# Substitutions in a minibinder against an Agrococcus SRPBCC family protein

Target sequence: MTQRATVWLTDWQVGDTGLAAAPGIEVEWRLSAPDVWTARLFGDPRSIDFELDTEVDAVPGRAVIVTRGLVEDVECVRVTRSPDGAAVDGSATTERVRSTLEMLEGDVMGYLVRLRVDAMTPDVT

Starting binder, 75 residues: MLTPKERLKELKKIFQKQSGGGNPILDAYFEELLEIGSDEQIDKAIKQLKKMIGMSPEYVIRFLAHAIKKVKKAQ

Co-folded model of the target and the binder:
């Protein structure tokens, strides 16, 4: 039985750490529940199962699942911004990219990574 | 002309208003970045925080924690 999950990564998580995700790469990530704000970016409903959580202790009591999986697909996410810099609800567009390391034009806000899940383990604290 | 620290203080007000006027965890992370960050590091954080206007407090808290970790690592 094959389980798949779509994971949201922010541009700063990728850019500041050089986080590599590309089809065929195996990853082991700490994931948490997606924020409702992330879903509002998309005009058409997108199924987002998790968000990457690189600062797990910053918000007390947040459930985290350690997930090992194979990357199947990477899309970058761009938005339209209001004059104050906020992303406009419903404005997200996606484009398939070769990896999170690809040099991209425009204001990339984040990525959607599709994983084939091999293992999930609750992060017990 | 506002300094980077003064501009970060103005951003803190915006995010607190969006969170209903009193998220103490959010306050603590802003205050720590104000205390330990250089002008250059604070300028970098401001550019990212402006992109995060309207996001939930938990999301902003994670970014601030990340930024503080980077400041401490550079020292």
């Amino acid at each position: 039985m094959t389980q798949r999950a779509t994971v949201w990564l922010t541009d700063w998580q990728v850019g500041d750490t050089g986080l590599a995700a590309a089809p065929g790469i195996e990853v082991e990530w700490r994931l948490s529940a997606p924020d409702v704000w992330t879903a509002r970016l998309f005009g058409d409903p997108r199924s987002i199962d998790f968000e990457l959580d690189t600062e797990v202790d910053a918000v007390p009591g947040r459930a985290v699942i350690v997930t090992r999986g194979l990357v199947e697909d990477v899309e970058c996410v761009r938005v339209t911004r209001s004059p104050d810099g906020a992303a406009v609800d419903g404005s997200a567009t996606t484009e398939r990219v070769r990896s999170t390391l690809e040099m991209l034009e425009g204001d990339v806000m984040g990525y959607l990574v599709r994983l084939r899940v091999d293992a999930m383990t609750p992060d017990v604290t | 002309m506002l300094t980077p620290k003064e501009r970060l203080k103005e951003l803190k007000k915006i995010f607190q208003k969006q969170s209903g006027g009193g998220n103490p965890i959010l306050d603590a992370y802003f205050e720590e970045l104000l205390e330990i960050g250089s002008d250059e590091q604070i300028d970098k954080a401001i550019k990212q925080l402006k992109k995060m206007i309207g996001m939930s407090p938990e999301y902003v808290i994670r970014f601030l924690a990340h930024a503080i970790k980077k400041v401490k690592k550079a020292q």

The site on this SRPBCC family protein combines large nonpolar side chains (Trp12, Trp37, Met109), acids (Asp11, Asp16, Asp35, Glu55) and two arginines (Arg62, Arg81). The binder faces it mainly with helix 3, helix 4 and the loop between them. All structures and outcomes here are model predictions, untested by experiment. Substitutions always refer to the binder.

## Trial 1: p.Lys70Asn

True or false: relative to the starting design, p.Lys70Asn is predicted to favor binding. False; predicted binding is about the same, and the start remains the running best.

In helix 4, a salt bridge to target Asp16 becomes a hydrogen bond. Binder Lys44 gains a salt bridge to that same acid, which may compensate.

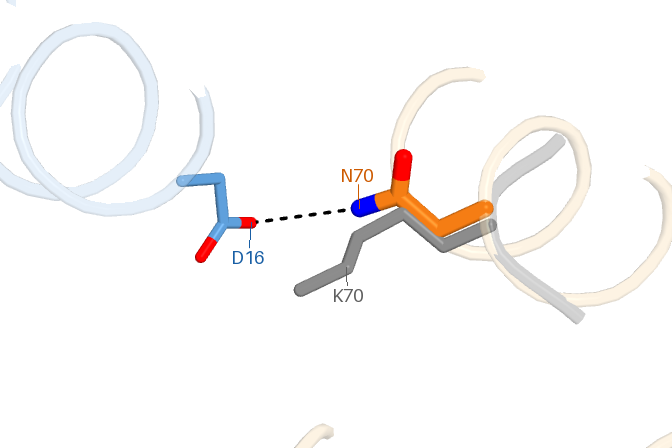
p.Lys70Asn beside target Asp16, with the old side chain gray, the new one orange and target residues blue. Each close-up shows one of several predicted models, with close polar atoms joined by dashes; the description keeps to bonds found in a majority of the models.

## Trial 2: p.Ala65Lys

Judge the p.Ala65Lys variant: does predicted binding drop? Yes, it drops, and the substitution is discarded.

This helix 4 alanine only grazes target Glu55 and Ala58. Lysine rests against Ala58 and pairs with target Asp57, so the added contacts do not explain the decline.

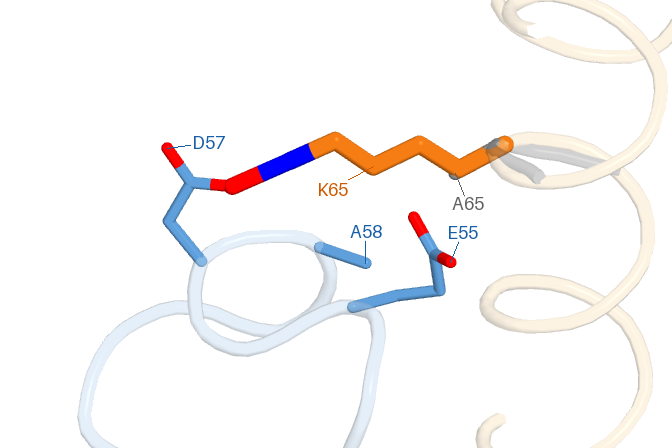
p.Ala65Lys with target Glu55, Asp57 and Ala58.

## Trial 3: p.Ile53Ser

Is the target expected to be bound less tightly after p.Ile53Ser? No, about equally tightly, and the running best stands.

Both loop residues lie against target Ala86, suggesting that this contact does not need isoleucine's greasy bulk.

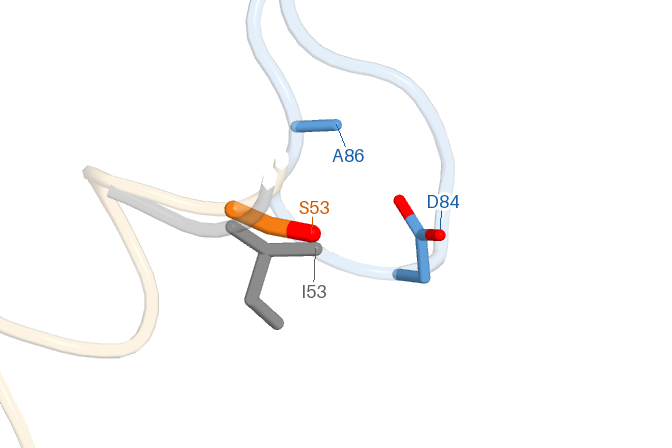
p.Ile53Ser with target Asp84 and Ala86.

## Trial 4: p.Met52Tyr and p.Glu58Ser

Do p.Met52Tyr and p.Glu58Ser make a better predicted binder? Yes, they do, and both enter the running best.

In helix 3, methionine hardly reaches target Trp12, whereas tyrosine hydrogen-bonds to it and packs against both it and target Met109. In helix 4, serine gives up a salt bridge to target Arg62 but removes a negative charge near target Asp35. Fuller packing, less repulsion or both could account for the gain.

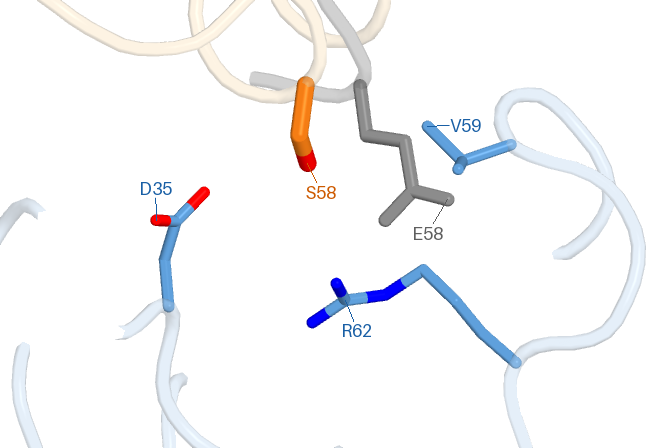
p.Glu58Ser with target Asp35, Val59 and Arg62.

## Trial 5: p.Ile53Thr and p.Phe63Thr

Claim: the variant with p.Ile53Thr and p.Phe63Thr is predicted to beat the running best. Agree or disagree? Disagree; it fares far worse, and neither is kept.

The loop loses its contact with target Ala86, and threonine in helix 4 scarcely reaches target Trp12, which phenylalanine packed against. Since serine is tolerated at 53, the missing ring is the likelier cause, though it is not tested alone.

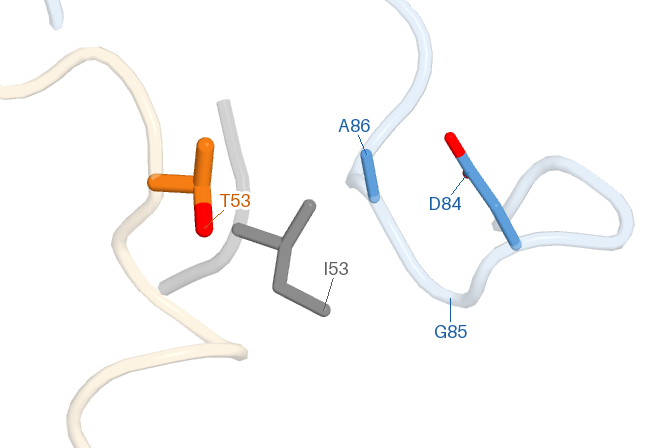
p.Ile53Thr with target Asp84, Gly85 and Ala86.

## Trial 6: p.Lys44Arg and p.Met55Val

In which direction do p.Lys44Arg and p.Met55Val push predicted binding? Downward, so both are set aside.

Neither residue at 44, in helix 3, holds a steady target contact here. The loop methionine spans target Trp37, Leu41 and Met109, while the shorter valine keeps only Trp37. Lost nonpolar packing is a plausible reason.

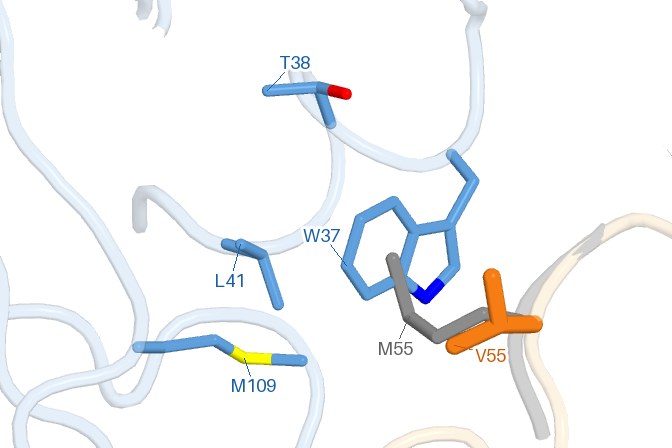
p.Met55Val with target Trp37, Thr38, Leu41 and Met109.

## Trial 7: p.Arg62His

True or false: relative to the running best, p.Arg62His is predicted to favor binding. True, and it is carried forward.

The binder's helix 4 arginine pairs with target Glu51 but also sits near the positive charge of target Arg62. Histidine, mostly neutral, hydrogen-bonds to that target arginine and keeps the packing against target Val59. Replacing repulsion with a hydrogen bond apparently outweighs the lost salt bridge.

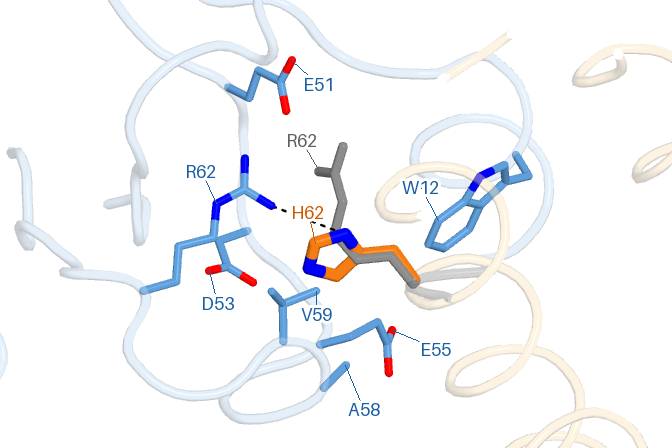
p.Arg62His with surrounding target residues, including Glu51, Val59 and Arg62.

## Trial 8: p.Gln48Thr and p.Lys51Tyr

Judge the variant with p.Gln48Thr and p.Lys51Tyr: does predicted binding drop? Yes, steeply, and neither is retained.

Both helix 3 residues lose their links to target Asp11, a hydrogen bond from glutamine and a salt bridge from lysine. Threonine also has little contact with target Trp12. Tyrosine's packing against target Val79, Arg81 and Met109 seems insufficient compensation.

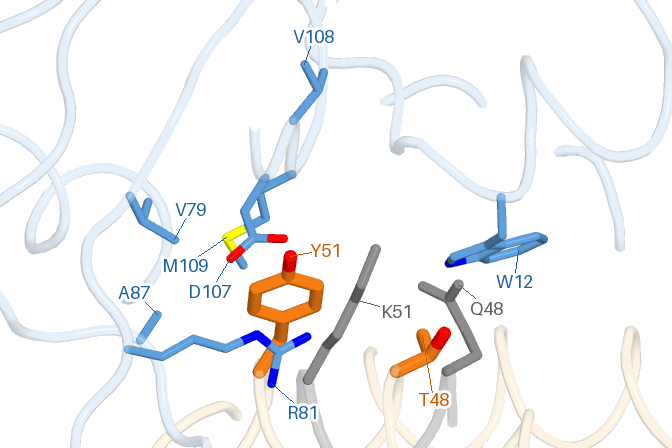
p.Lys51Tyr and p.Gln48Thr with target residues including Trp12, Val79, Arg81 and Met109.

## Trial 9: p.Ser56Leu

Is the target expected to be bound less tightly after p.Ser56Leu? Yes, much less tightly, so serine stays.

Both loop residues touch target Trp37, but only serine can hydrogen-bond to target Asp35. Leucine probably costs that bond while putting hydrocarbon beside a charge.

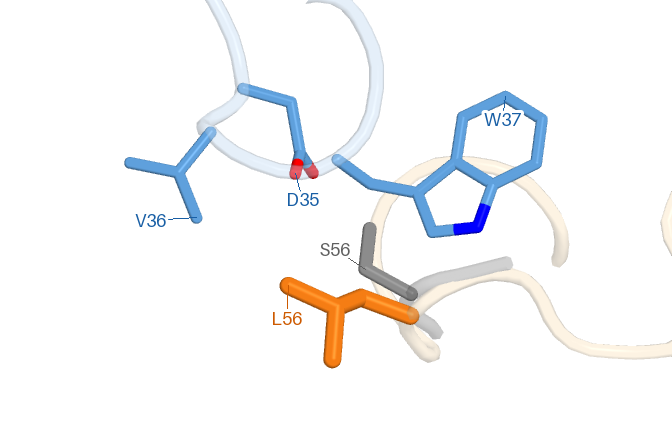
p.Ser56Leu with target Asp35, Val36 and Trp37.

## Trial 10: p.Lys51Asn and p.Lys70Phe

Do p.Lys51Asn and p.Lys70Phe make a better predicted binder? No, a far worse one, and both are discarded.

Asparagine hydrogen-bonds to target Arg81 but loses the salt bridge to target Asp11. Phenylalanine loses the one to target Asp16. Position 70 has already given up its charge without harm, so suspicion falls on 51, although a ring at 70 could also hurt.

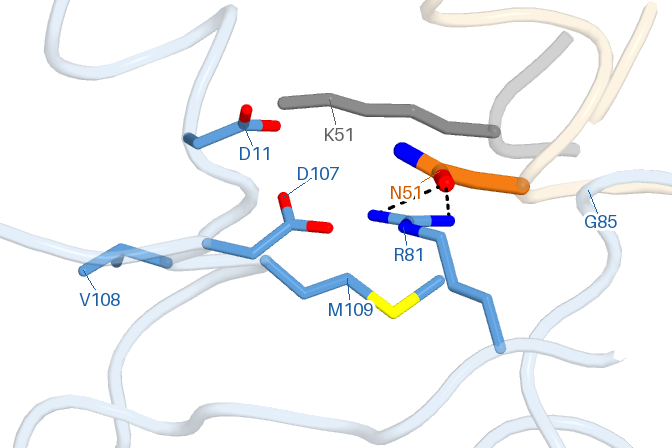
p.Lys51Asn with target residues including Asp11, Arg81 and Met109.

## Trial 11: p.Ile25Leu and p.Phe63Tyr

Claim: the variant with p.Ile25Leu and p.Phe63Tyr is predicted to beat the running best. Agree or disagree? Agree; it does better and becomes the running best.

In helix 2, leucine only brushes target Pro60, which isoleucine packed against. Tyrosine keeps a ring against target Trp12, and binder Lys44 gains a salt bridge to target Asp16. These contacts do not reveal which substitution helps.

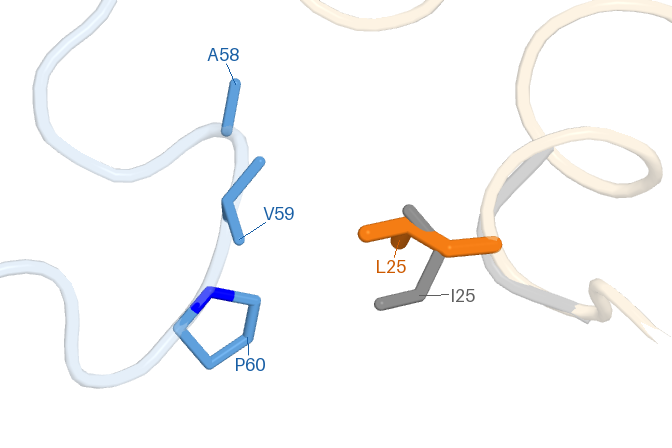
p.Ile25Leu with target Ala58, Val59 and Pro60.

## Trial 12: p.Leu25Ile and p.Ile53Pro

In which direction do p.Leu25Ile and p.Ile53Pro push predicted binding? Sharply downward, and neither is adopted.

Isoleucine regains target Pro60, and proline still touches target Ala86. However, binder Tyr52 stops packing against target Trp12, and binder His62 loses its bond to target Arg62. Proline's rigid backbone may distort the loop, though the reversal at 25 could contribute.

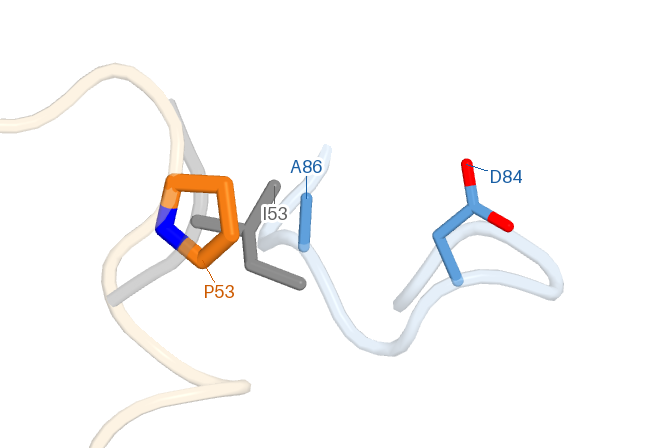
p.Ile53Pro with target Asp84 and Ala86.

## Trial 13: p.Tyr52Ser and p.His66Arg

True or false: relative to the running best, p.Tyr52Ser with p.His66Arg is predicted to favor binding. False; the pair strongly disfavors it and is dropped.

Serine loses tyrosine's hold on target Trp12 and Met109. In helix 4, arginine still lies against target Trp12 and Glu55 and replaces histidine's hydrogen bond to target Asp16 with a salt bridge. The lost ring at 52 is a likely cost, but arginine may share responsibility.

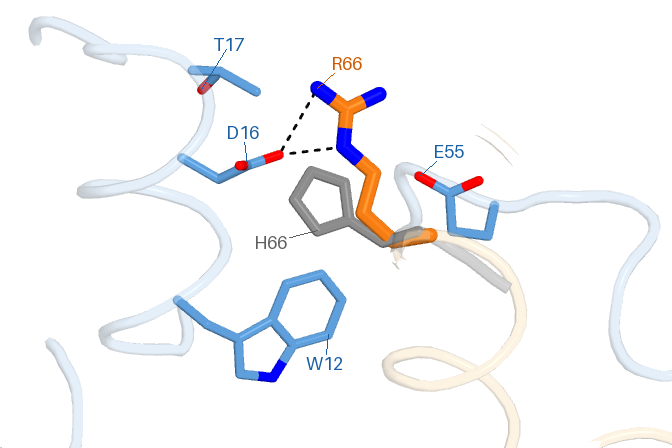
p.His66Arg with target Trp12, Asp16, Thr17 and Glu55.

## Trial 14: p.His62Arg and p.His66Arg

Judge the variant with p.His62Arg and p.His66Arg: does predicted binding drop? Yes, by a wide margin, so both histidines stay.

The arginines form salt bridges to target Glu51 and Asp16, respectively, but the like-charge approach to target Arg62 returns, and binder Lys44 loses its bridge to Asp16. Undoing trial 7 probably explains part of the fall; the share due to position 66 is unresolved.

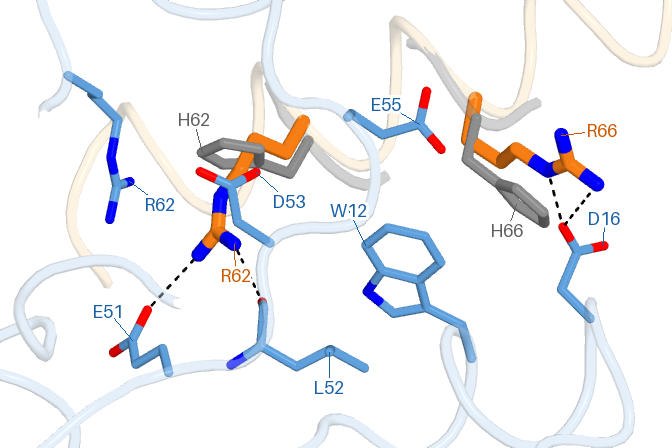
p.His62Arg and p.His66Arg with target residues including Trp12, Asp16, Glu51 and Arg62.

## Trial 15: p.Tyr59Leu

Is the target expected to be bound less tightly after p.Tyr59Leu? Yes, far less tightly, and tyrosine is retained.

This helix 4 tyrosine hydrogen-bonds to target Trp8 and Thr38 and rests against target Asp35. Leucine merely grazes target Thr10. The position appears to need the ring's reach, its hydroxyl or both.

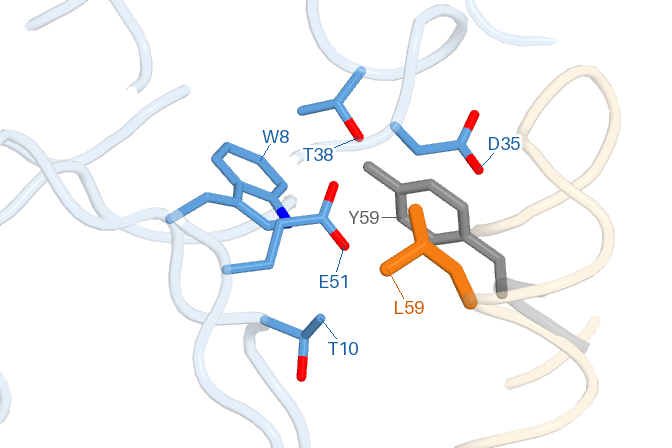
p.Tyr59Leu with target Trp8, Thr10, Asp35, Thr38 and Glu51.

## Trial 16: p.Ser58Arg and p.His62Lys

Do p.Ser58Arg and p.His62Lys make a better predicted binder? No, it is about level, and the running best is unchanged.

Arginine forms salt bridges to target Asp35 and Glu51, and lysine also pairs with Glu51. Yet both hydrogen bonds to target Arg62 disappear, and the new arginine sits near its positive charge. Gains and losses may cancel.

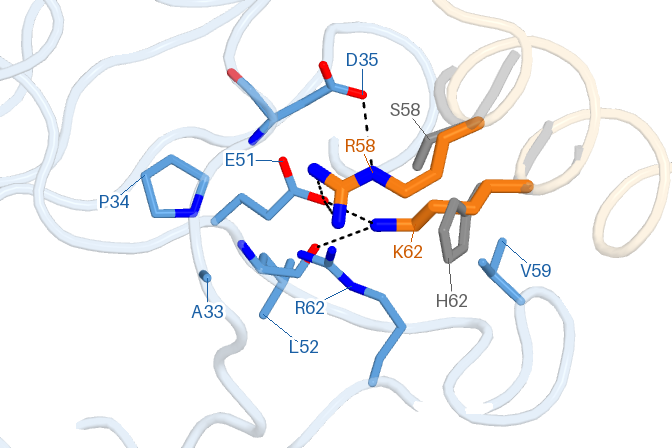
p.His62Lys and p.Ser58Arg with target residues including Asp35, Glu51, Leu52 and Arg62.

## Trial 17: p.Tyr52His

Claim: the p.Tyr52His variant is predicted to beat the running best. Agree or disagree? Disagree; it fares worse and is not kept.

Histidine only skims target Asp11 and Trp12, losing tyrosine's hydrogen bond to Trp12 and its packing there and against target Met109. This lone substitution supports a role for tyrosine itself, presumably through its longer reach.

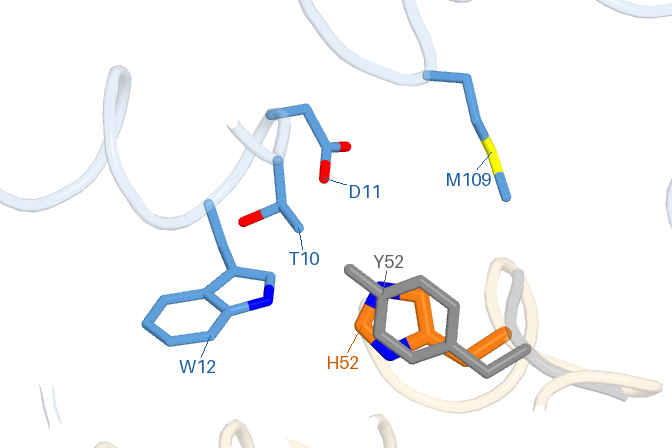
p.Tyr52His with target Thr10, Asp11, Trp12 and Met109.

## The overall best design

The trial 11 design is best overall, carrying p.Ile25Leu, p.Met52Tyr, p.Glu58Ser, p.Arg62His and p.Phe63Tyr. It is predicted to bind far better than the start, with a confidently modelled interface.

Final sequence: MLTPKERLKELKKIFQKQSGGGNPLLDAYFEELLEIGSDEQIDKAIKQLKKYIGMSPSYVIHYLAHAIKKVKKAQ

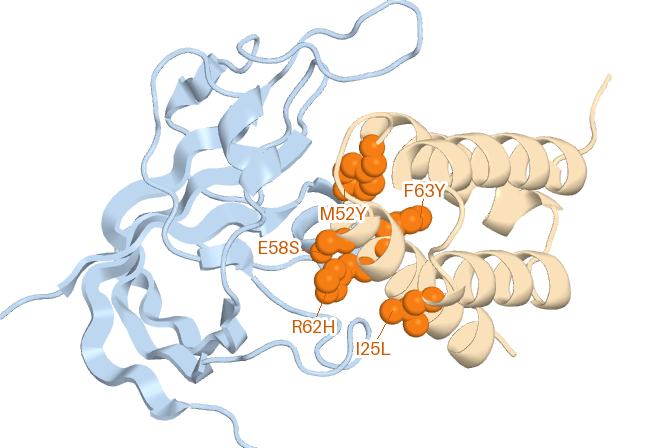
The whole final complex, with the target pale blue, the binder pale orange and side chains that differ from the start as orange spheres.

## What this target wants

The predictions favor surrounding target Trp12 with rings, namely binder Tyr52, Tyr63 and His66, and covering target Trp37, Leu41 and Met109 with a long nonpolar side chain, Met55. They also favor well-placed polar partners: binder Gln48 and Lys51 for target Asp11, binder Ser56 for target Asp35, and binder Tyr59 for target Trp8 and Thr38. Near target Arg62, neutral hydrogen-bonding residues at binder positions 58 and 62 do well, and a positive pair does no better.

Binder positions 53 and 70 tolerate serine and asparagine, respectively. The predictions argue against shrinking residues 52 or 59, leucine at 56, lysine at 65 and arginine at 62. Evidence from paired substitutions also cautions against replacing Lys51, shortening 55 or 63, proline at 53 and arginine at 66. An extra salt bridge is no guarantee of better predicted binding on this surface.